Scientist: The target is the acyl-CoA thioester hydrolase YbgC from Planctomycetota: MITKYEMHIRVRYQETDAQARVHHANYITYFEVVRTEMLRELGFSYREMEESGLFLVVAEAECKYKAPAVFDDLLCVSVETTRAKGVRIENRYEVRRDDEIIATGRTLLACVDKAGKPRPIPKRLCPPE
The starting minibinder is: SPRLQLVMRQEGDKVFLTVKTRRRAAVRKIKRWARPQGFRLLRFRESGGVYTLSYVRRRRPPQ

Predicted complex (target, then binder):
């Protein structure tokens, strides 16, 4: 199963640096926003998962920067879950302004308990067969 | 050949969901999953061996 979600994010002044461009670190935040909203719209609650003692932690994060974004740009940010198996979830990301690719990325998430021990991802996050 | 593809797009206060599958059995499962989630079916189409279901729902509020 392939699950994809996209949303729009308007760039705020707060996200730009002294050169009036989106600071590179904010793309990681955009990735977090879009994946969180994807799971919310699928009916999954991070809060409920964490109350049960399970956490999704970022084990790897990659971002490739293709073009600058500036204040007031309307960015289309998308996430695609490419693998959700065992204790790991792999997501790929794209940030666009209209048809121009601004950035691409990947995260590898791991499901862990409070002690940091790997635990199986909740069944609701696994694709049906 | 894709097993099941779910694509969601947020537009304003709405979420549009498009589901594509080549398996008729998956169509029934998707309908049973989507309705309790509040998705309303806008269109169902079969073309080229692919079933496409199009839905809409209000965006879920943050917790």
């Amino acid at each position: 199963m392939i699950t994809k979600y996209e949303m729009h994010i308007r760039v705020r002044y707060q996200e730009t640096d002294a050169q009036a461009r989106v600071h590179h670190a904010n793309y990681i935040t955009y990735f977090e926003v879009v994946r969180t909203e994807m799971l919310r719209e699928l009916g999954f609650s991070y809060r409920e998962m964490e109350e049960s003692g399970l956490f999704l932690v970022v084990a790897e994060a990659e971002c490739k920067y293709k073009a600058p974004a500036v204040f007031d740009d309307l960015l289309c940010v998308s996430v695609e879950t490419t693998r959700a198996k065992g204790v790991r979830i792999e997501n790929r990301y794209e940030v666009r302004r209209d048809d121009e690719i601004i950035a691409t990325g990947r995260t590898l998430l791991a499901c862990v308990d409070k002690a940091g021990k790997p635990r199986p991802i909740p069944k609701r996050l696994c694709p049906p067969e | 050949s894709p097993r099941l593809q779910l694509v969601m797009r947020q537009e304003g206060d709405k979420v549009f969901l498009t589901v594509k599958t080549r398996r008729r059995a998956a169509v029934r499962k998707i309908k049973r999953w989507a309705r309790p989630q509040g998705f309303r079916l806008l269109r169902f189409r079969e073309s080229g061996g692919v079933y496409t279901l199009s839905y809409v729902r209000r965006r879920r509020p943050p917790q």
Where do they meet?

Colleague: The binder's first strand pairs with the target's first strand through backbone hydrogen bonds to target I2, K4 and E6. Binder M8, V15, W33, R57 and R60 meet the end of a target helix, around R40, E41 and L42. All structures here, and the effects of every substitution, are computed predictions rather than measurements.

Scientist: The first trial makes Q10→R in the binder's first strand and R28→E in its helix. What happens?

Colleague: The pair is predicted to stabilize the complex, and this design becomes the reference, the best so far. Like the glutamine, R10 lies against target Y5 and M7 and keeps the backbone bond to target E6. Position 28 has no lasting contact either way. Binder R60 gains a hydrogen bond to the backbone of target E41, but neither substitution can be credited alone.

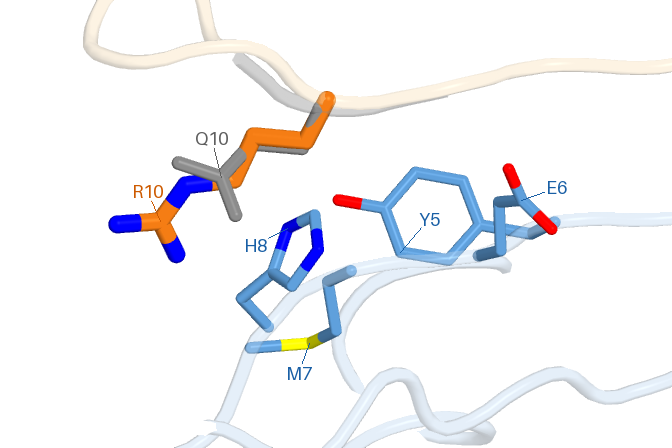
Q10→R beside target Y5, E6, M7 and H8, with the old side chain gray, the new one orange and target residues blue. In every panel, a dashed line is a polar contact in that particular model; only those that persist from model to model count as bonds in the text.

Scientist: What about L6→K in the first strand, with Q63→L at the binder's tail?

Colleague: That ranks lower, so the reference stays. L6 rests on target M1 and makes backbone bonds to target I2 and K4, whereas lysine keeps only the bond to K4. L63 settles against target S45, which glutamine only grazes. The weakened strand pairing is a plausible cause, though the two changes are entangled.

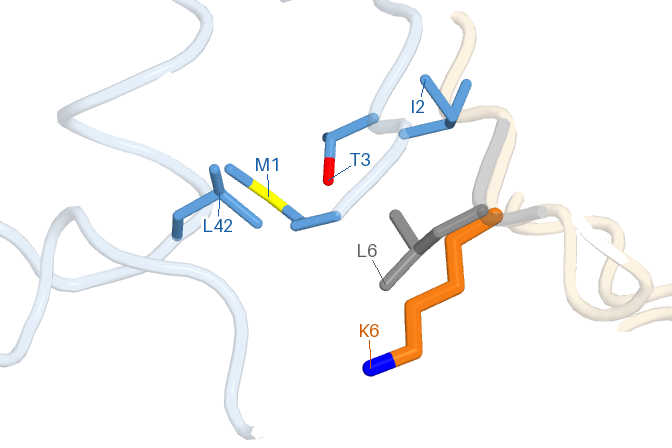
L6→K with target M1, I2, T3 and L42.

Scientist: And F39→W, in a binder loop?

Colleague: The modelled interaction gets stronger, and W39 is carried forward. Phenylalanine has no steady contact and tryptophan merely brushes target E41, so the effect may be indirect. Binder L4, R23 and K29 now reach the target's tail, at P127, E129 and P128 respectively, although binder M8 and R10 lose some packing.

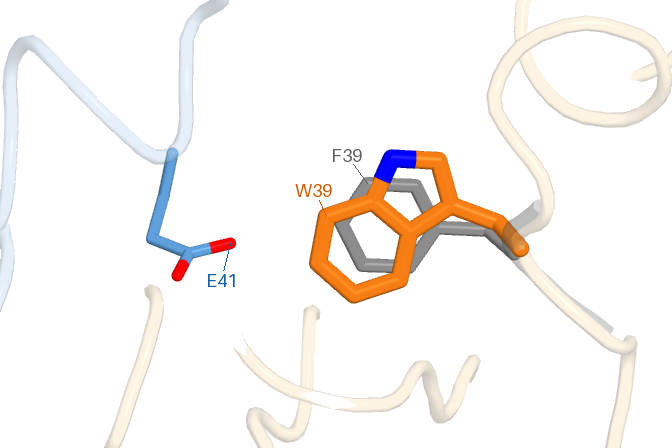
F39→W near target E41.

Scientist: What does L6→K do by itself?

Colleague: It is predicted to destabilize the complex and is dropped. Lysine keeps the backbone bonds and touches target M1, but gives up leucine's packing against target T3 and P127. The tail contacts of binder L4, R23 and K29 vanish too. I infer that a branched hydrophobic side chain fits between the target's two ends better than a flexible, charged one.

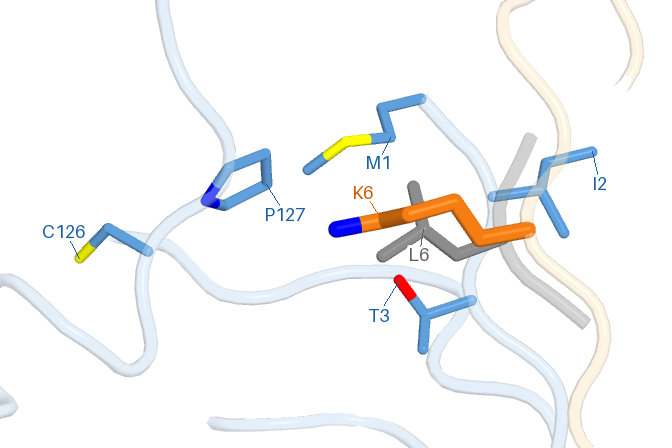
L6→K with target M1, I2, T3, C126 and P127.

Scientist: How do V7→A in the first strand and K29→R in the helix fare together?

Colleague: They rank higher and give the new reference. Alanine has less contact with target K4 than valine, and arginine only skims target P128 and E129, where lysine sits against P128. Binder M8 regains its packing on target E41, but the contacts offer no clear explanation.

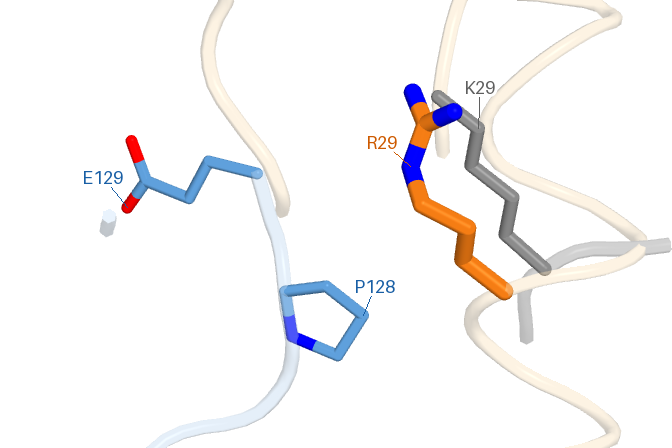
K29→R near target P128 and E129.

Scientist: Then L6→V with R29→E?

Colleague: The modelled interaction gets much weaker, and neither is kept. The shorter valine still touches target M1 but loses T3, and binder L4 loses its backbone bond to target I2. E29 has no lasting contact, perhaps because the target's acidic E129 repels it. Either change could be responsible.

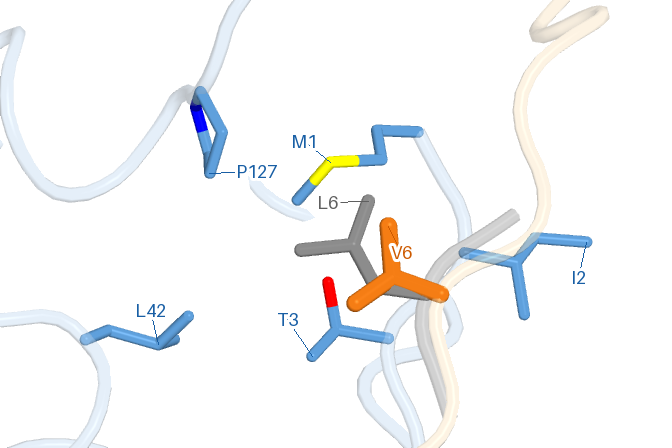
L6→V with target M1, I2, T3, L42 and P127.

Scientist: What about L4→I in the first strand and R60→K in the binder's final loop?

Colleague: This design ranks lower, leaving the reference in place. L4 touches target M1, P127 and E129 and pairs with the backbone of target I2, while isoleucine retains only E129. Lysine still lies against target R40 and E41, but lacks arginine's hydrogen bond to the R40 backbone. Binder R59 also loses a salt bridge to target E37. With losses in both regions, I can't apportion the blame.

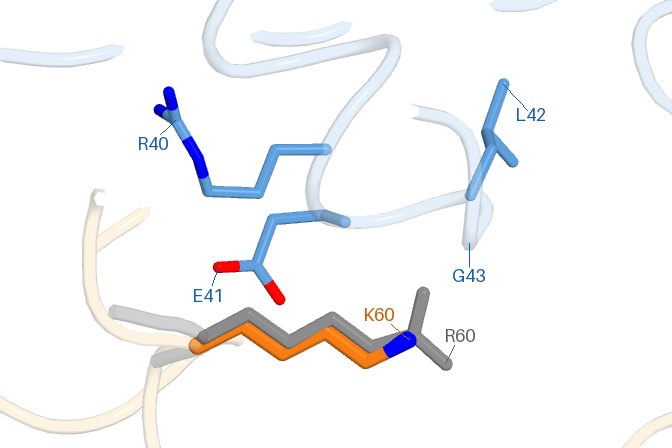
R60→K with target R40, E41, L42 and G43.

Scientist: And Q5→I, also in the first strand?

Colleague: It is predicted to stabilize the complex, so I5 joins the reference. Both residues make only glancing contact with target I2. Isoleucine's branching near the backbone favors a strand conformation, so it may steady the pairing edge, though the contacts don't show this.

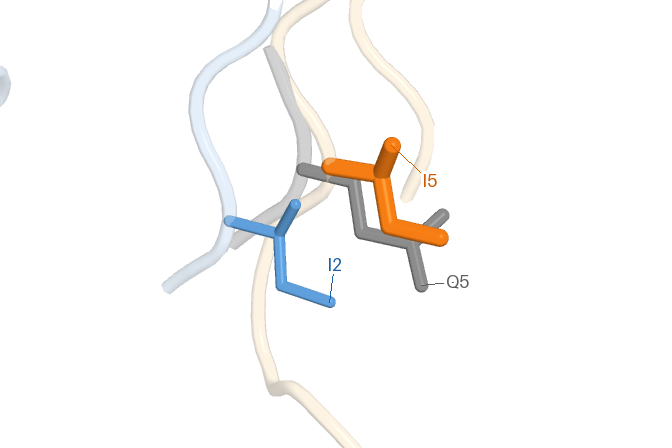
Q5→I beside target I2.

Scientist: Suppose L4→I comes with S47→E, in the binder's third strand?

Colleague: The ranking is essentially unchanged, and the reference stays. Here isoleucine matches leucine, resting on target M1 and keeping the backbone bond to target I2. Position 47 has no steady contact as either residue. Isoleucine at 4 therefore seems tolerable when the pairing survives.

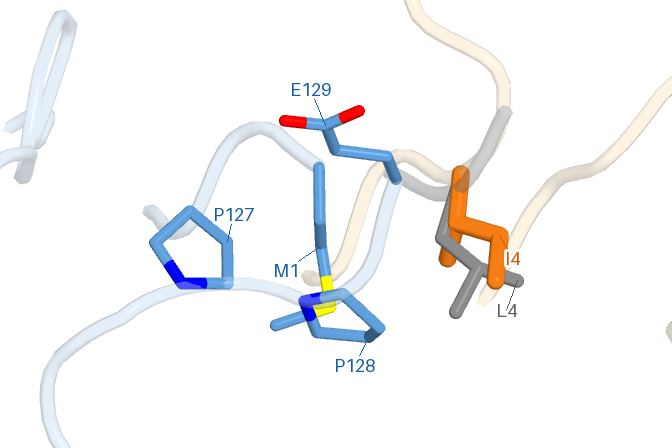
L4→I with target M1, P127, P128 and E129.

Scientist: What comes of R57→Y, in the binder's fourth strand?

Colleague: The modelled interaction gets weaker, so arginine stays. R57 forms a salt bridge with target E41 and a hydrogen bond to its backbone, while neutral tyrosine hardly reaches it. Binder R60 also loses its hold on target R40. Binder R59 picks up a salt bridge to E41, which apparently doesn't compensate.

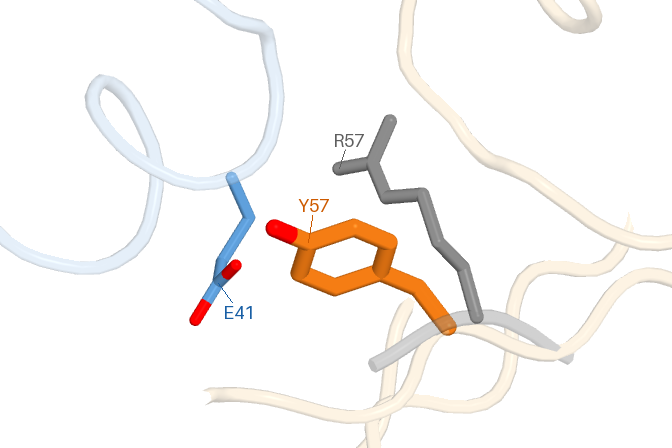
R57→Y beside target E41.

Scientist: And K14→R, in the second strand?

Colleague: It ranks about level with the reference and isn't adopted. Neither side chain has a steady contact with the target, and the charge is conserved. Binder R10 loses a salt bridge to target E37, with no evident cost.

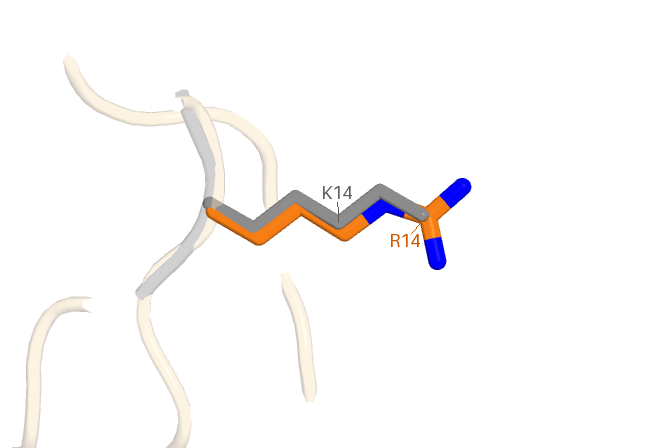
K14→R, with no target residue close enough to be drawn.

Scientist: What if R10→Q and W39→F restore two starting residues?

Colleague: That is predicted to destabilize the complex, so R10 and W39 remain. Glutamine keeps the contacts with target E6 and M7 and adds a hydrogen bond to target Y5, but cannot make arginine's salt bridge to target E37. Position 39 has no lasting contact in either form, yet binder W33 shifts from target P127 to L42. This agrees with the earlier gain from W39, without isolating R10's contribution.

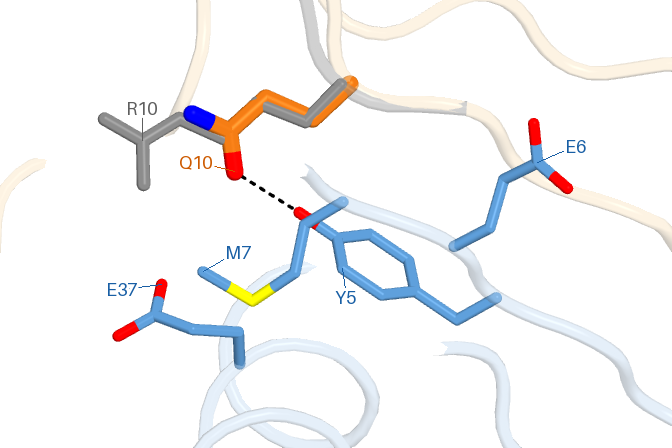
R10→Q with target Y5, E6, M7 and E37.

Scientist: How about L41→M, in the binder's third strand?

Colleague: It ranks higher and becomes the reference. Neither residue has a steady target contact. Binder L6 gains packing against target M1, while binder R60 loses its bond to the backbone of target R40. A subtle adjustment of the binder's fold is possible, but the contacts leave the cause open.

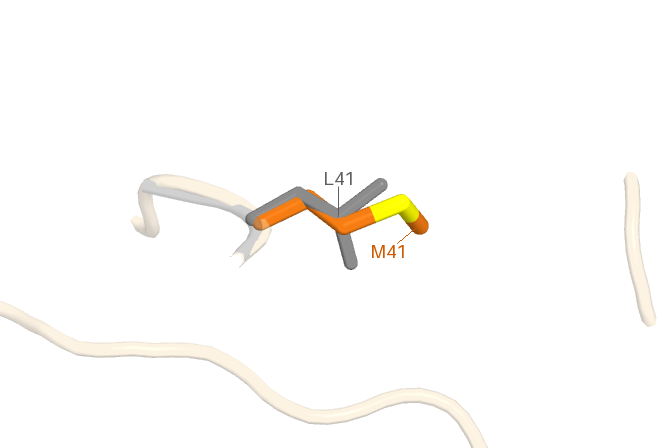
L41→M, with no target residue close enough to be drawn.

Scientist: And R29→W in the helix?

Colleague: The modelled interaction gets weaker, and R29 is retained. Both side chains lie against target P128, but with tryptophan, binder L4 loses target E129 and binder L6 loses target M1 and T3. The bulky ring may disturb that neighboring packing, and it removes a positive charge near the target's acidic end.

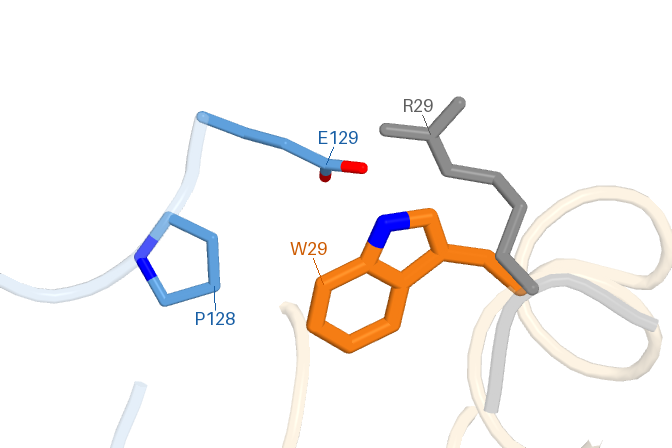
R29→W near target P128 and E129.

Scientist: What happens with L4→I and I5→E together?

Colleague: They rank far lower and are discarded. I4 keeps target M1 and the backbone bond to I2, but loses target P127 and E129. E5 forms a salt bridge with target K4, which I5 only grazes, while binder A7 loses its packing on K4. Since L4→I appears in an earlier neutral trial, I suspect the glutamate, a poorer strand former, though this pair doesn't prove it. A new salt bridge is no guarantee of a better design.

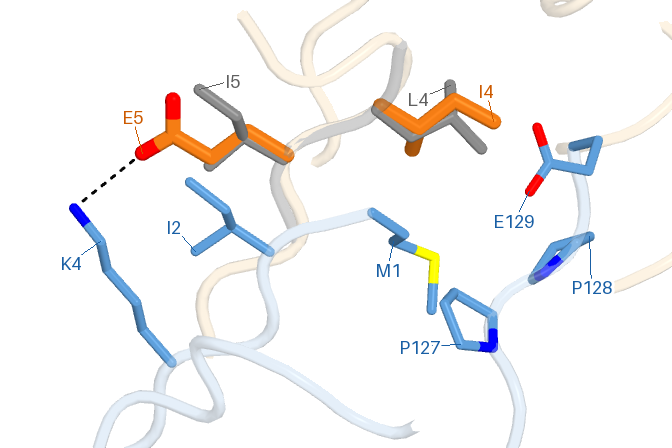
L4→I and I5→E with target M1, I2, K4, P127, P128 and E129.

Scientist: And L6→R?

Colleague: It is predicted to destabilize the complex, so leucine stays. Arginine keeps the backbone bonds and the contact with target M1, but trades packing on target T3 and P127 for a hydrogen bond to T3. Binder L4 also loses target E129. As with lysine, a long, charged side chain seems a poor replacement for leucine's hydrophobic fit.

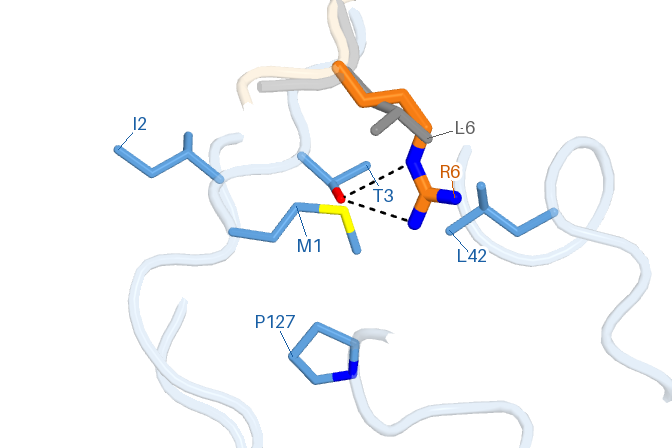
L6→R with target M1, I2, T3, L42 and P127.

Scientist: Which design comes out best overall?

Colleague: The one carrying Q5→I, V7→A, Q10→R, R28→E, K29→R, F39→W and L41→M. It ranks far higher than the start, and its interface is predicted with confidence. Its sequence is: SPRLILAMRREGDKVFLTVKTRRRAAVERIKRWARPQGWRMLRFRESGGVYTLSYVRRRRPPQ

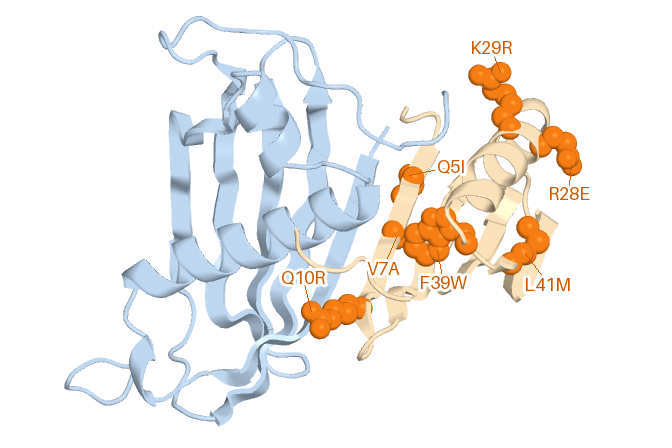
The final complex, with the target pale blue, the binder pale orange and side chains that differ from the start as orange spheres.

Scientist: So what does this target want from a binder?

Colleague: The predictions favor a strand whose positions 4, 6, 8 and 10 pair with the backbone of target I2, K4 and E6. Along it, they favor leucine at 6 against target M1, T3 and P127, a hydrophobic residue at 4, and strand-forming isoleucine at 5. Binder M8 covers target Y5 and L42 in the best design, and W33 meets target C126 and P127, though neither is varied.

Around target R40 and E41, the predictions favor arginine at binder 57 and, less certainly, at 60. Arginine also suits position 29, by the target's tail. W39 and M41 in the binder appear to help indirectly.

They disfavor lysine or arginine at binder 6, tyrosine at 57 and tryptophan at 29. Valine at 6 and glutamate at 5 or 29 also look best avoided, although each appears only alongside another substitution.